User: How does a binder cover greasy side chains when positive charges, which need water or a partner, lie right beside them? That is the problem at this site on a DUF4259 domain-containing protein from Brevundimonas.

Target: MMGTWGLAAFENDDAVDLGYEIEEGGWTVATRAMAKVILKFGYLEAPDSQRGVAAATLVAAKRRPDVVDLSPEVAILRDLLPPPPPFSAQLARLTLNRVMRRSELQELWAESPELDEWRAETSKGLQAL

Starting minibinder: SGELARALRALGREIRPEVAELVRRDSREELERKLREVDEGLAKIAAGLPARPGSDAEDNRDYEVVHKAQRVVLLRALAAL

Folding the sequences together gives this model.
Amino acid sequence: MMGTWGLAAFENDDAVDLGYEIEEGGWTVATRAMAKVILKFGYLEAPDSQRGVAAATLVAAKRRPDVVDLSPEVAILRDLLPPPPPFSAQLARLTLNRVMRRSELQELWAESPELDEWRAETSKGLQAL
Amino acid sequence: SGELARALRALGREIRPEVAELVRRDSREELERKLREVDEGLAKIAAGLPARPGSDAEDNRDYEVVHKAQRVVLLRALAAL
Repeated sequence: MMGTWGLAAFENDDAVDLGYEIEEGGWTVATRAMAKVILKFGYLEAPDSQRGVAAATLVAAKRRPDVVDLSPEVAILRDLLPPPPPFSAQLARLTLNRVMRRSELQELWAESPELDEWRAETSKGLQAL
Repeated sequence: SGELARALRALGREIRPEVAELVRRDSREELERKLREVDEGLAKIAAGLPARPGSDAEDNRDYEVVHKAQRVVLLRALAAL
């Protein structure tokens, strides 16, 4: 899977780019990424899926840093951010479920032997929400 | 729930530009078709049927929330034509 080097939410180019956007624009950027996933009519493409998972996982990591592992750079971003808006947990849960149930990202992982491992890693976010 | 209602209201305020972009290029016909599909999904859920092949009850609850939000988006877009 191009631009992806691991199973974790920020181990891909789309997520890293979103991290820089969130550093500049705060939780509004994350909210927009999640809303784009949740409300998408029709086929949900992998770049938007990756950005949605990254945003949702960051919300989860802010709530339960003990449950959700982040790279050192992203953990610094998490710690610098204020508490997310109250609605963020619900949006994050809907986003993760939408991506894992039916998306180009899920289909790409399903073509590999790592689908179950990816779902387990992504589900750590659900546990924290 | 109250948390869900607050999330839907916040979503409408926080993401208005993104919401508009989702439907910006849709014709009236395309918007109406999407609305029928959303209403069909909601009708299936209300009847206790799977919203999609293989959907369980938890899936259906999520689809219901999403479809209600999508319906608001579509109705607003139709009203703006």

Advisor: We can compare variants step by step against the reference, meaning the best design so far. Every structure and binding outcome here is computed rather than measured.

User: Say whether replacing binder Leu74 with Ala raises binding.

Advisor: It doesn't; it lowers predicted binding. Leu74, in the binder's third helix, rests against target Phe41, which alanine hardly reaches. Binder Asp62 also loses its salt bridge to target Arg101, and binder Gln70 its hydrogen bond to the target's Leu39 backbone. The start remains the reference.

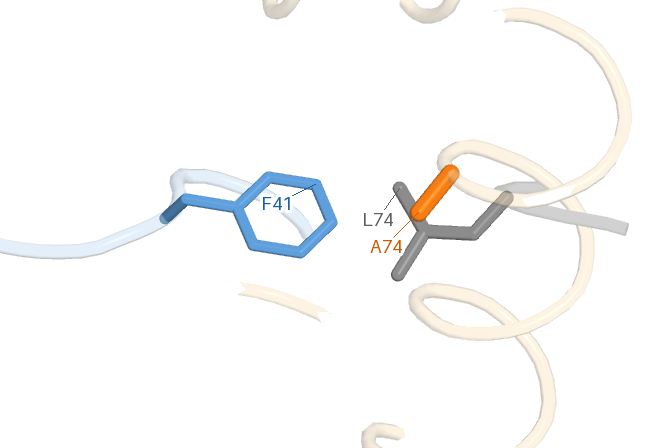
Leu74 to Ala beside target Phe41, with the old side chain gray, the new one orange and target residues blue. The close-ups each come from a single predicted structure, whose polar contacts are dashed; the text goes by what most predictions agree on, which may be fewer bonds.

User: Is Asp59 to Glu likely to strengthen binding?

Advisor: Yes, the prediction improves, and Glu59 enters the reference. This third-helix residue still touches target Arg101 but loses the salt bridge, while binder Ala7 eases away from target Phe87. These contacts don't explain the gain.

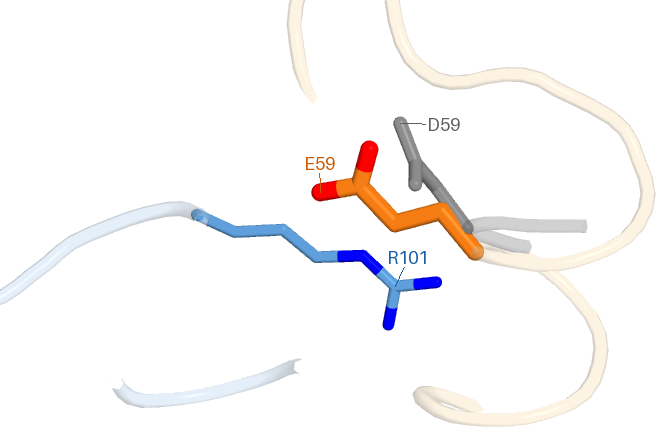
Asp59 to Glu beside target Arg101.

User: Does Lys34 to Arg push affinity up or down?

Advisor: Neither direction, in the model, so Lys34 stays. From the second helix, both long, positive side chains lie against target Phe41, apparently doing the same job.

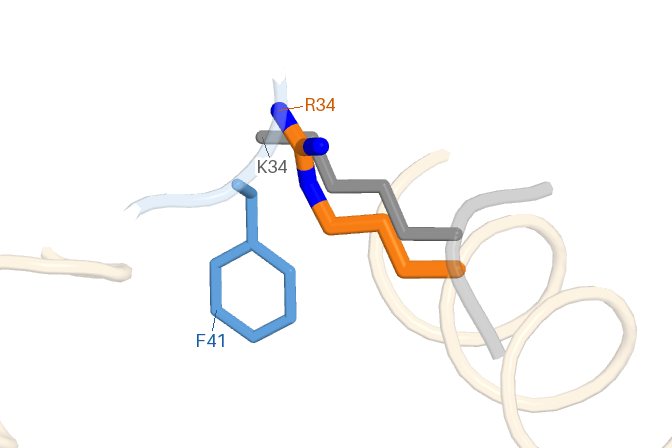
Lys34 to Arg beside target Phe41.

User: After Ala7 to Phe and Glu59 to Leu, does binding go down?

Advisor: Yes, predicted binding falls sharply. Ala7, in the first helix, only grazes the target, whereas phenylalanine presses against target Ile38 and Leu91. Leu59 scarcely meets target Arg101. The binder shifts, and its Ile15, Glu18 and Leu22 lose contacts. The ring may pry that helix out of place, but neither replacement is tested alone, and neither is kept.

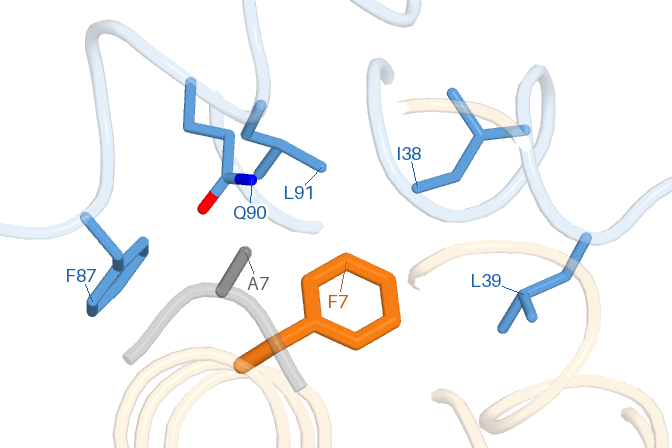
Ala7 to Phe among target Ile38, Leu39, Phe87, Gln90 and Leu91.

User: Say whether Asp62 to Trp raises binding.

Advisor: It doesn't; computed binding drops. Asp62, in the third helix, touches target Leu94 and forms salt bridges with target Arg93 and Arg101. Tryptophan keeps only the leucine contact. Nearby binder acids pair with Arg101 instead, seemingly without making up for the missing carboxylate. Asp62 stays.

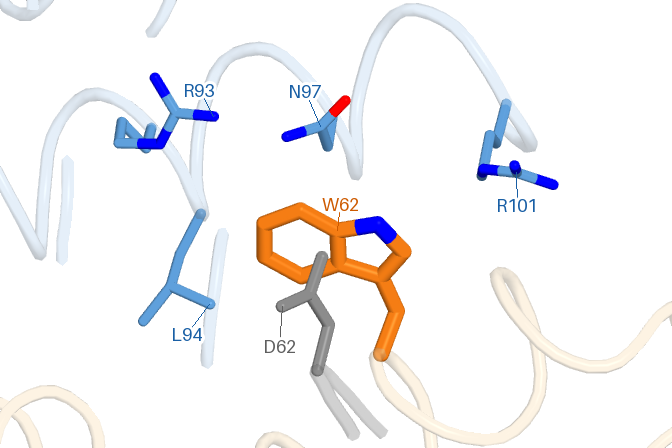
Asp62 to Trp among target Arg93, Leu94, Asn97 and Arg101.

User: Are Arg6 to Glu and Asp62 to His likely to strengthen binding?

Advisor: No, they are predicted to weaken it greatly, and both are dropped. Position 6, in the first helix, touches target Phe87 either way. His62 meets target Asn97 and Arg101 without aspartate's salt bridges, and binder Val23 and Val66 lose hydrophobic contacts. Losing the acid plausibly hurts again, though Glu6 may contribute.

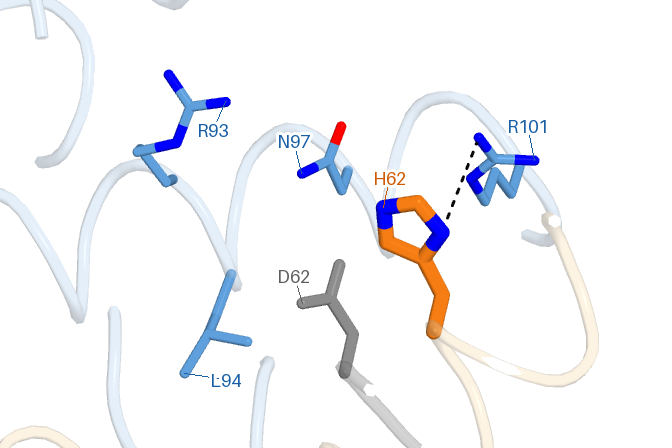
Asp62 to His among target Arg93, Leu94, Asn97 and Arg101.

User: Which way do Glu14 to Asn and Leu22 to Met push affinity?

Advisor: Neither way, by prediction, so the reference holds. In the first helix, Asn14 settles against target Thr31, which glutamate only brushes, while Met22 gives up leucine's contact with target Leu39. A gain and a loss may cancel.

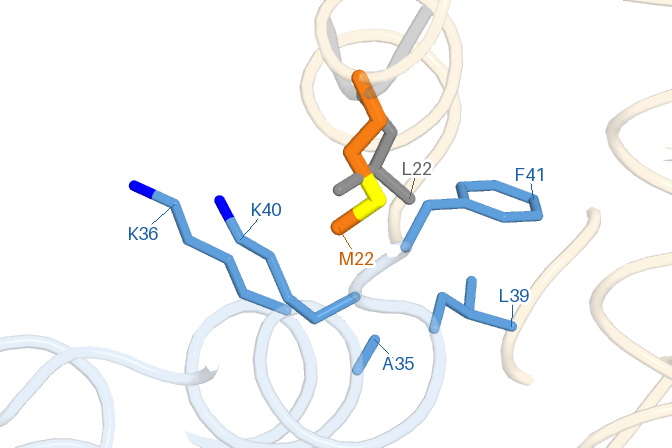
Leu22 to Met near target Ala35, Lys36, Leu39, Lys40 and Phe41.

User: After Glu14 to Phe, does binding go down?

Advisor: No, predicted binding goes up instead, and Phe14 joins the reference. Where glutamate skims target Thr31 and Arg32, the ring lies across Thr28, Thr31, Arg32 and Ala35. Their methyl groups and arginine's hydrocarbon stem probably suit a nonpolar partner. Neighboring contacts rearrange too: binder Leu11 reaches target Ile38, while binder Ile15 leaves target Ala35.

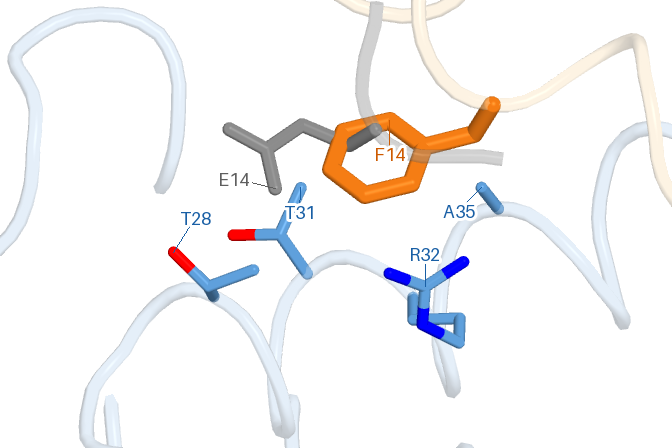
Glu14 to Phe against target Thr28, Thr31, Arg32 and Ala35, with the old binder laid onto the new pose.

User: Say whether Phe14 to Leu raises binding.

Advisor: It doesn't; modelled binding is flat. Leucine retains target Thr31 and Ala35 but not Thr28 or Arg32, suggesting that nonpolar cover of that smaller patch is enough. Phe14 stays.

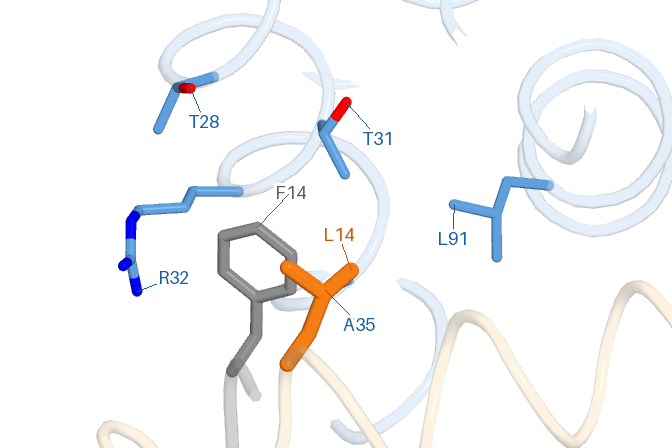
Phe14 to Leu near target Thr28, Thr31, Arg32, Ala35 and Leu91.

User: Are Tyr63 to Asp and Leu74 to Trp likely to strengthen binding?

Advisor: No, it is expected to be far weaker, so neither is kept. In the third helix, Tyr63 has no lasting target contact, whereas Asp63 forms a salt bridge with target Arg102. Trp74 still meets target Phe41, but the binder shifts and its Leu11 leaves target Ala35. Tryptophan's bulk or the loss of tyrosine could be responsible; a new salt bridge is no guarantee of improvement.

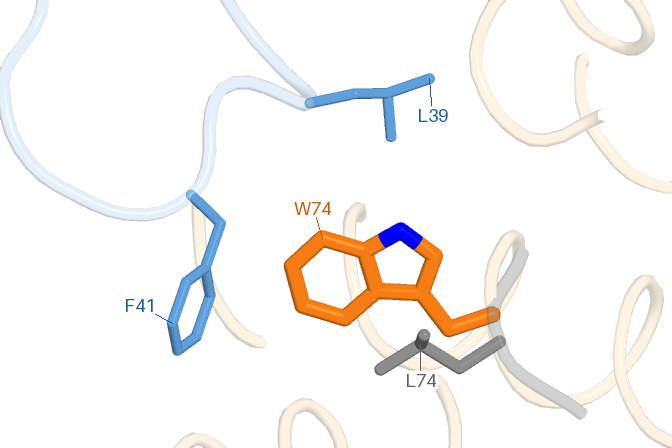
Leu74 to Trp beside target Leu39 and Phe41, with the old binder laid onto the new pose.

User: In your opinion, does Arg13 to Glu move affinity up or down?

Advisor: Neither, as computed, and Arg13 stays. This first-helix arginine only brushes target Thr28, and glutamate finds no stable partner, so the position is probably too peripheral for charge reversal to matter.

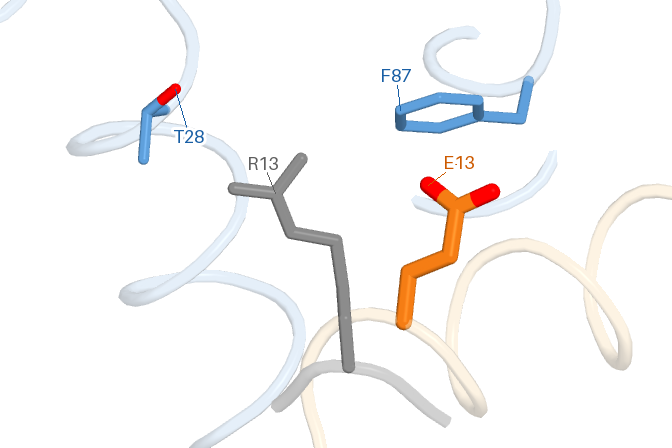
Arg13 to Glu near target Thr28 and Phe87.

User: After Asp62 to Tyr and Val73 to Phe, does binding fall?

Advisor: Yes, steeply in the prediction, leaving the reference unchanged. Tyr62 touches target Leu94 and Arg98 but forfeits the salt bridges to Arg93 and Arg101. Farther along the third helix, position 73 switches from target Phe41 to Leu39. This fits a preference for an acid at 62, although Phe73 may share the blame.

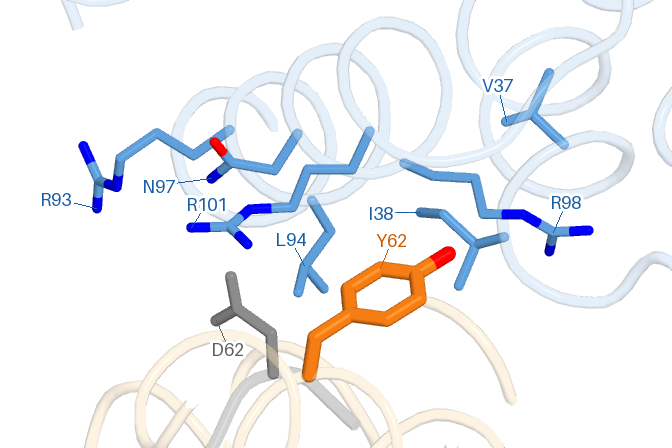
Asp62 to Tyr among target Val37, Ile38, Arg93, Leu94, Asn97, Arg98 and Arg101.

User: Say whether Arg6 to Val with Leu11 to Ile raises binding.

Advisor: It doesn't; predicted binding is level, and neither carries forward. Val6 loses a faint contact with target Phe87. In the first helix, Ile11 keeps target Ile38 and Leu91 while trading Ala35 for Leu39, so either isomer seems to suit this greasy patch.

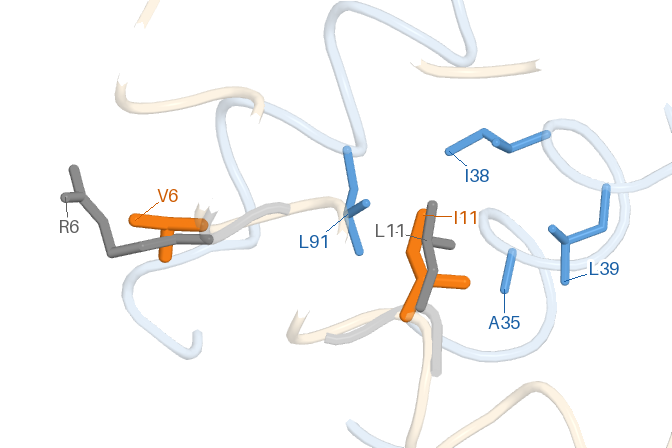
Leu11 to Ile and Arg6 to Val, with target Ala35, Ile38, Leu39 and Leu91.

User: Is Ala10 to Leu likely to strengthen binding?

Advisor: No, it is modelled as neutral, so Ala10 stays. This first-helix alanine touches target Phe87, and leucine adds Thr31 and Leu91. Meanwhile binder Ala7 leaves target Leu91, and binder Glu3 loses its hydrogen bond to target Gln90, perhaps offsetting the extra coverage.

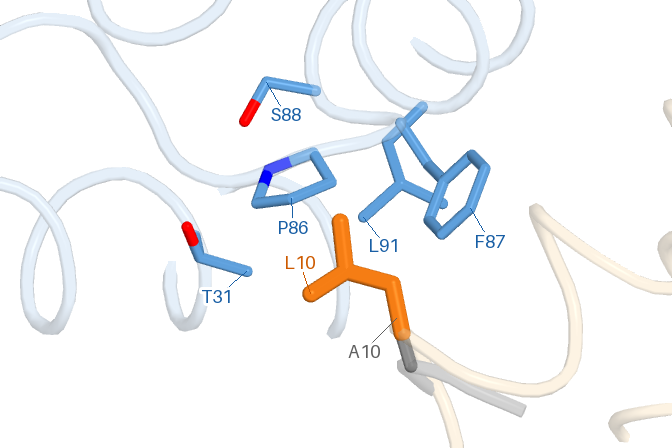
Ala10 to Leu near target Thr31, Pro86, Phe87, Ser88 and Leu91.

User: Does Glu18 to Met push affinity up or down?

Advisor: Neither direction, the prediction suggests. Both side chains reach from the first helix to target Leu39, so glutamate's carbon stem may serve as well as methionine's chain. Glu18 stays.

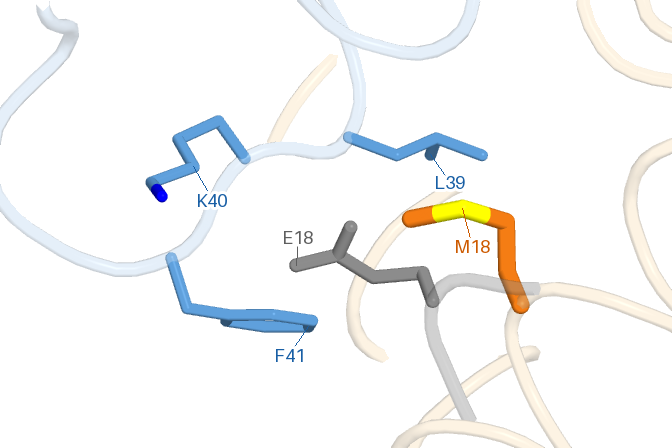
Glu18 to Met beside target Leu39, Lys40 and Phe41.

User: After Tyr63 to Phe, does binding go down?

Advisor: No, computed binding stays level. Neither ring holds a persistent target contact in this comparison, which probably makes the hydroxyl dispensable. The reference keeps Tyr63.

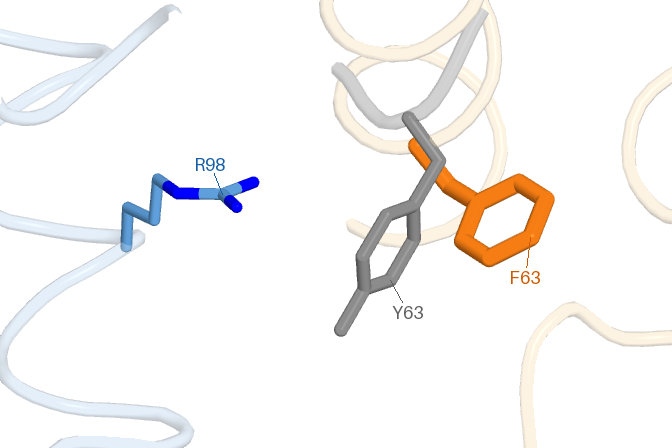
Tyr63 to Phe near target Arg98.

User: Say whether Ile15 to Val with Glu18 to Asn raises binding.

Advisor: It doesn't; it lowers predicted binding, and both are set aside. As before, first-helix position 15 grazes target Leu39 and position 18 lies against it. Shortening both side chains may loosen the fit, but the contacts don't clearly explain the drop: those lost at binder Glu3 and Ala7 also vanish in neutral steps.

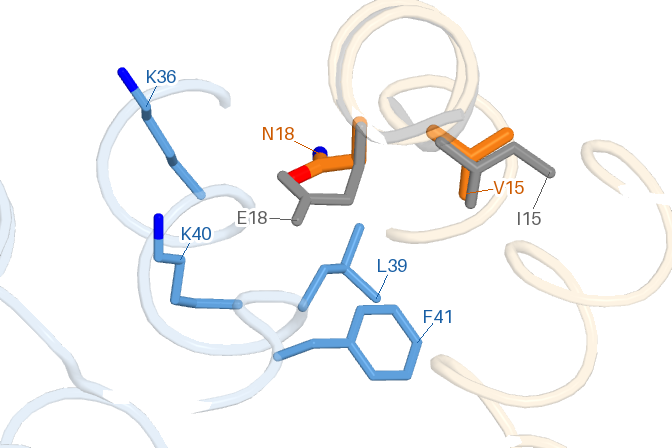
Glu18 to Asn and Ile15 to Val near target Lys36, Leu39, Lys40 and Phe41.

User: Are Glu59 to Gln and Leu74 to Ala likely to strengthen binding?

Advisor: Yes, predicted binding improves, and both enter the reference. Gln59 lets go of target Arg101, and Ala74 hardly reaches target Phe41, so the local contacts don't explain it. Elsewhere, binder Ile15 closes onto target Leu39, and binder Glu18 gains a salt bridge with target Lys40, which may account for the gain. Ala74 alone is unfavorable in the starting design, but Gln59 is never tested alone, so the credit belongs to the pair.

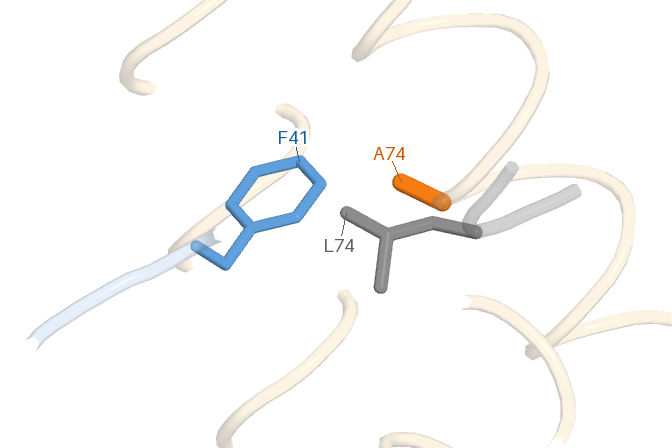
Leu74 to Ala beside target Phe41.

User: Which design is best overall?

Advisor: The one carrying Phe14, Gln59 and Ala74. It is predicted to bind far better than the start, with a confidently modelled interface.

Its sequence: SGELARALRALGRFIRPEVAELVRRDSREELERKLREVDEGLAKIAAGLPARPGSDAEQNRDYEVVHKAQRVVALRALAAL

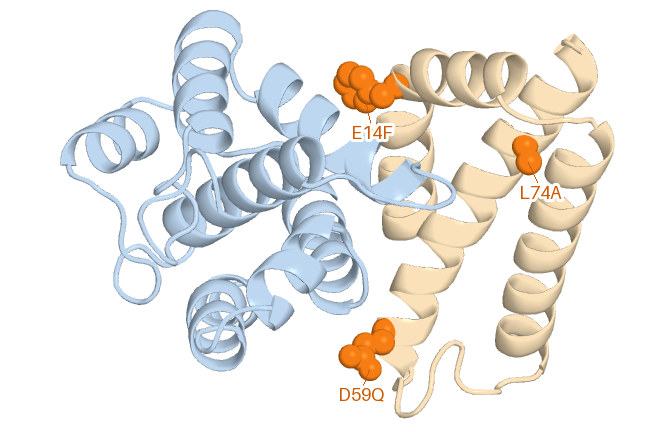
The whole final complex, with the target pale blue, the binder pale orange and side chains that differ from the start as orange spheres.

User: What does this target want from a binder?

Advisor: The predictions favor a nonpolar face on the first helix: Phe or Leu at 14 over target Thr31 and Ala35, and Leu or Ile at 11 against target Ile38 and Leu91. Beside target Leu39, they favor Ile at 15 with a long side chain, Glu or Met, at 18; glutamate can also pair with target Lys40. In the best design, binder Leu22, Lys34, Val38, Gln70 and Val73 surround target Phe41, and Gln70 hydrogen-bonds to the target's Lys40 backbone.

On the third helix, they favor Asp at 62, which joins binder Glu58 in pairing with target Arg93, while binder Val65 and Val66 cover target Leu94. Binder position 59 needs no salt bridge, and Ala at 74 is favored only alongside Gln59.

They argue against replacing binder Asp62 with a ring or shortening positions 15 and 18 together. Large aromatics at binder positions 7, 73 and 74 also warrant caution, though each appears only with a second replacement.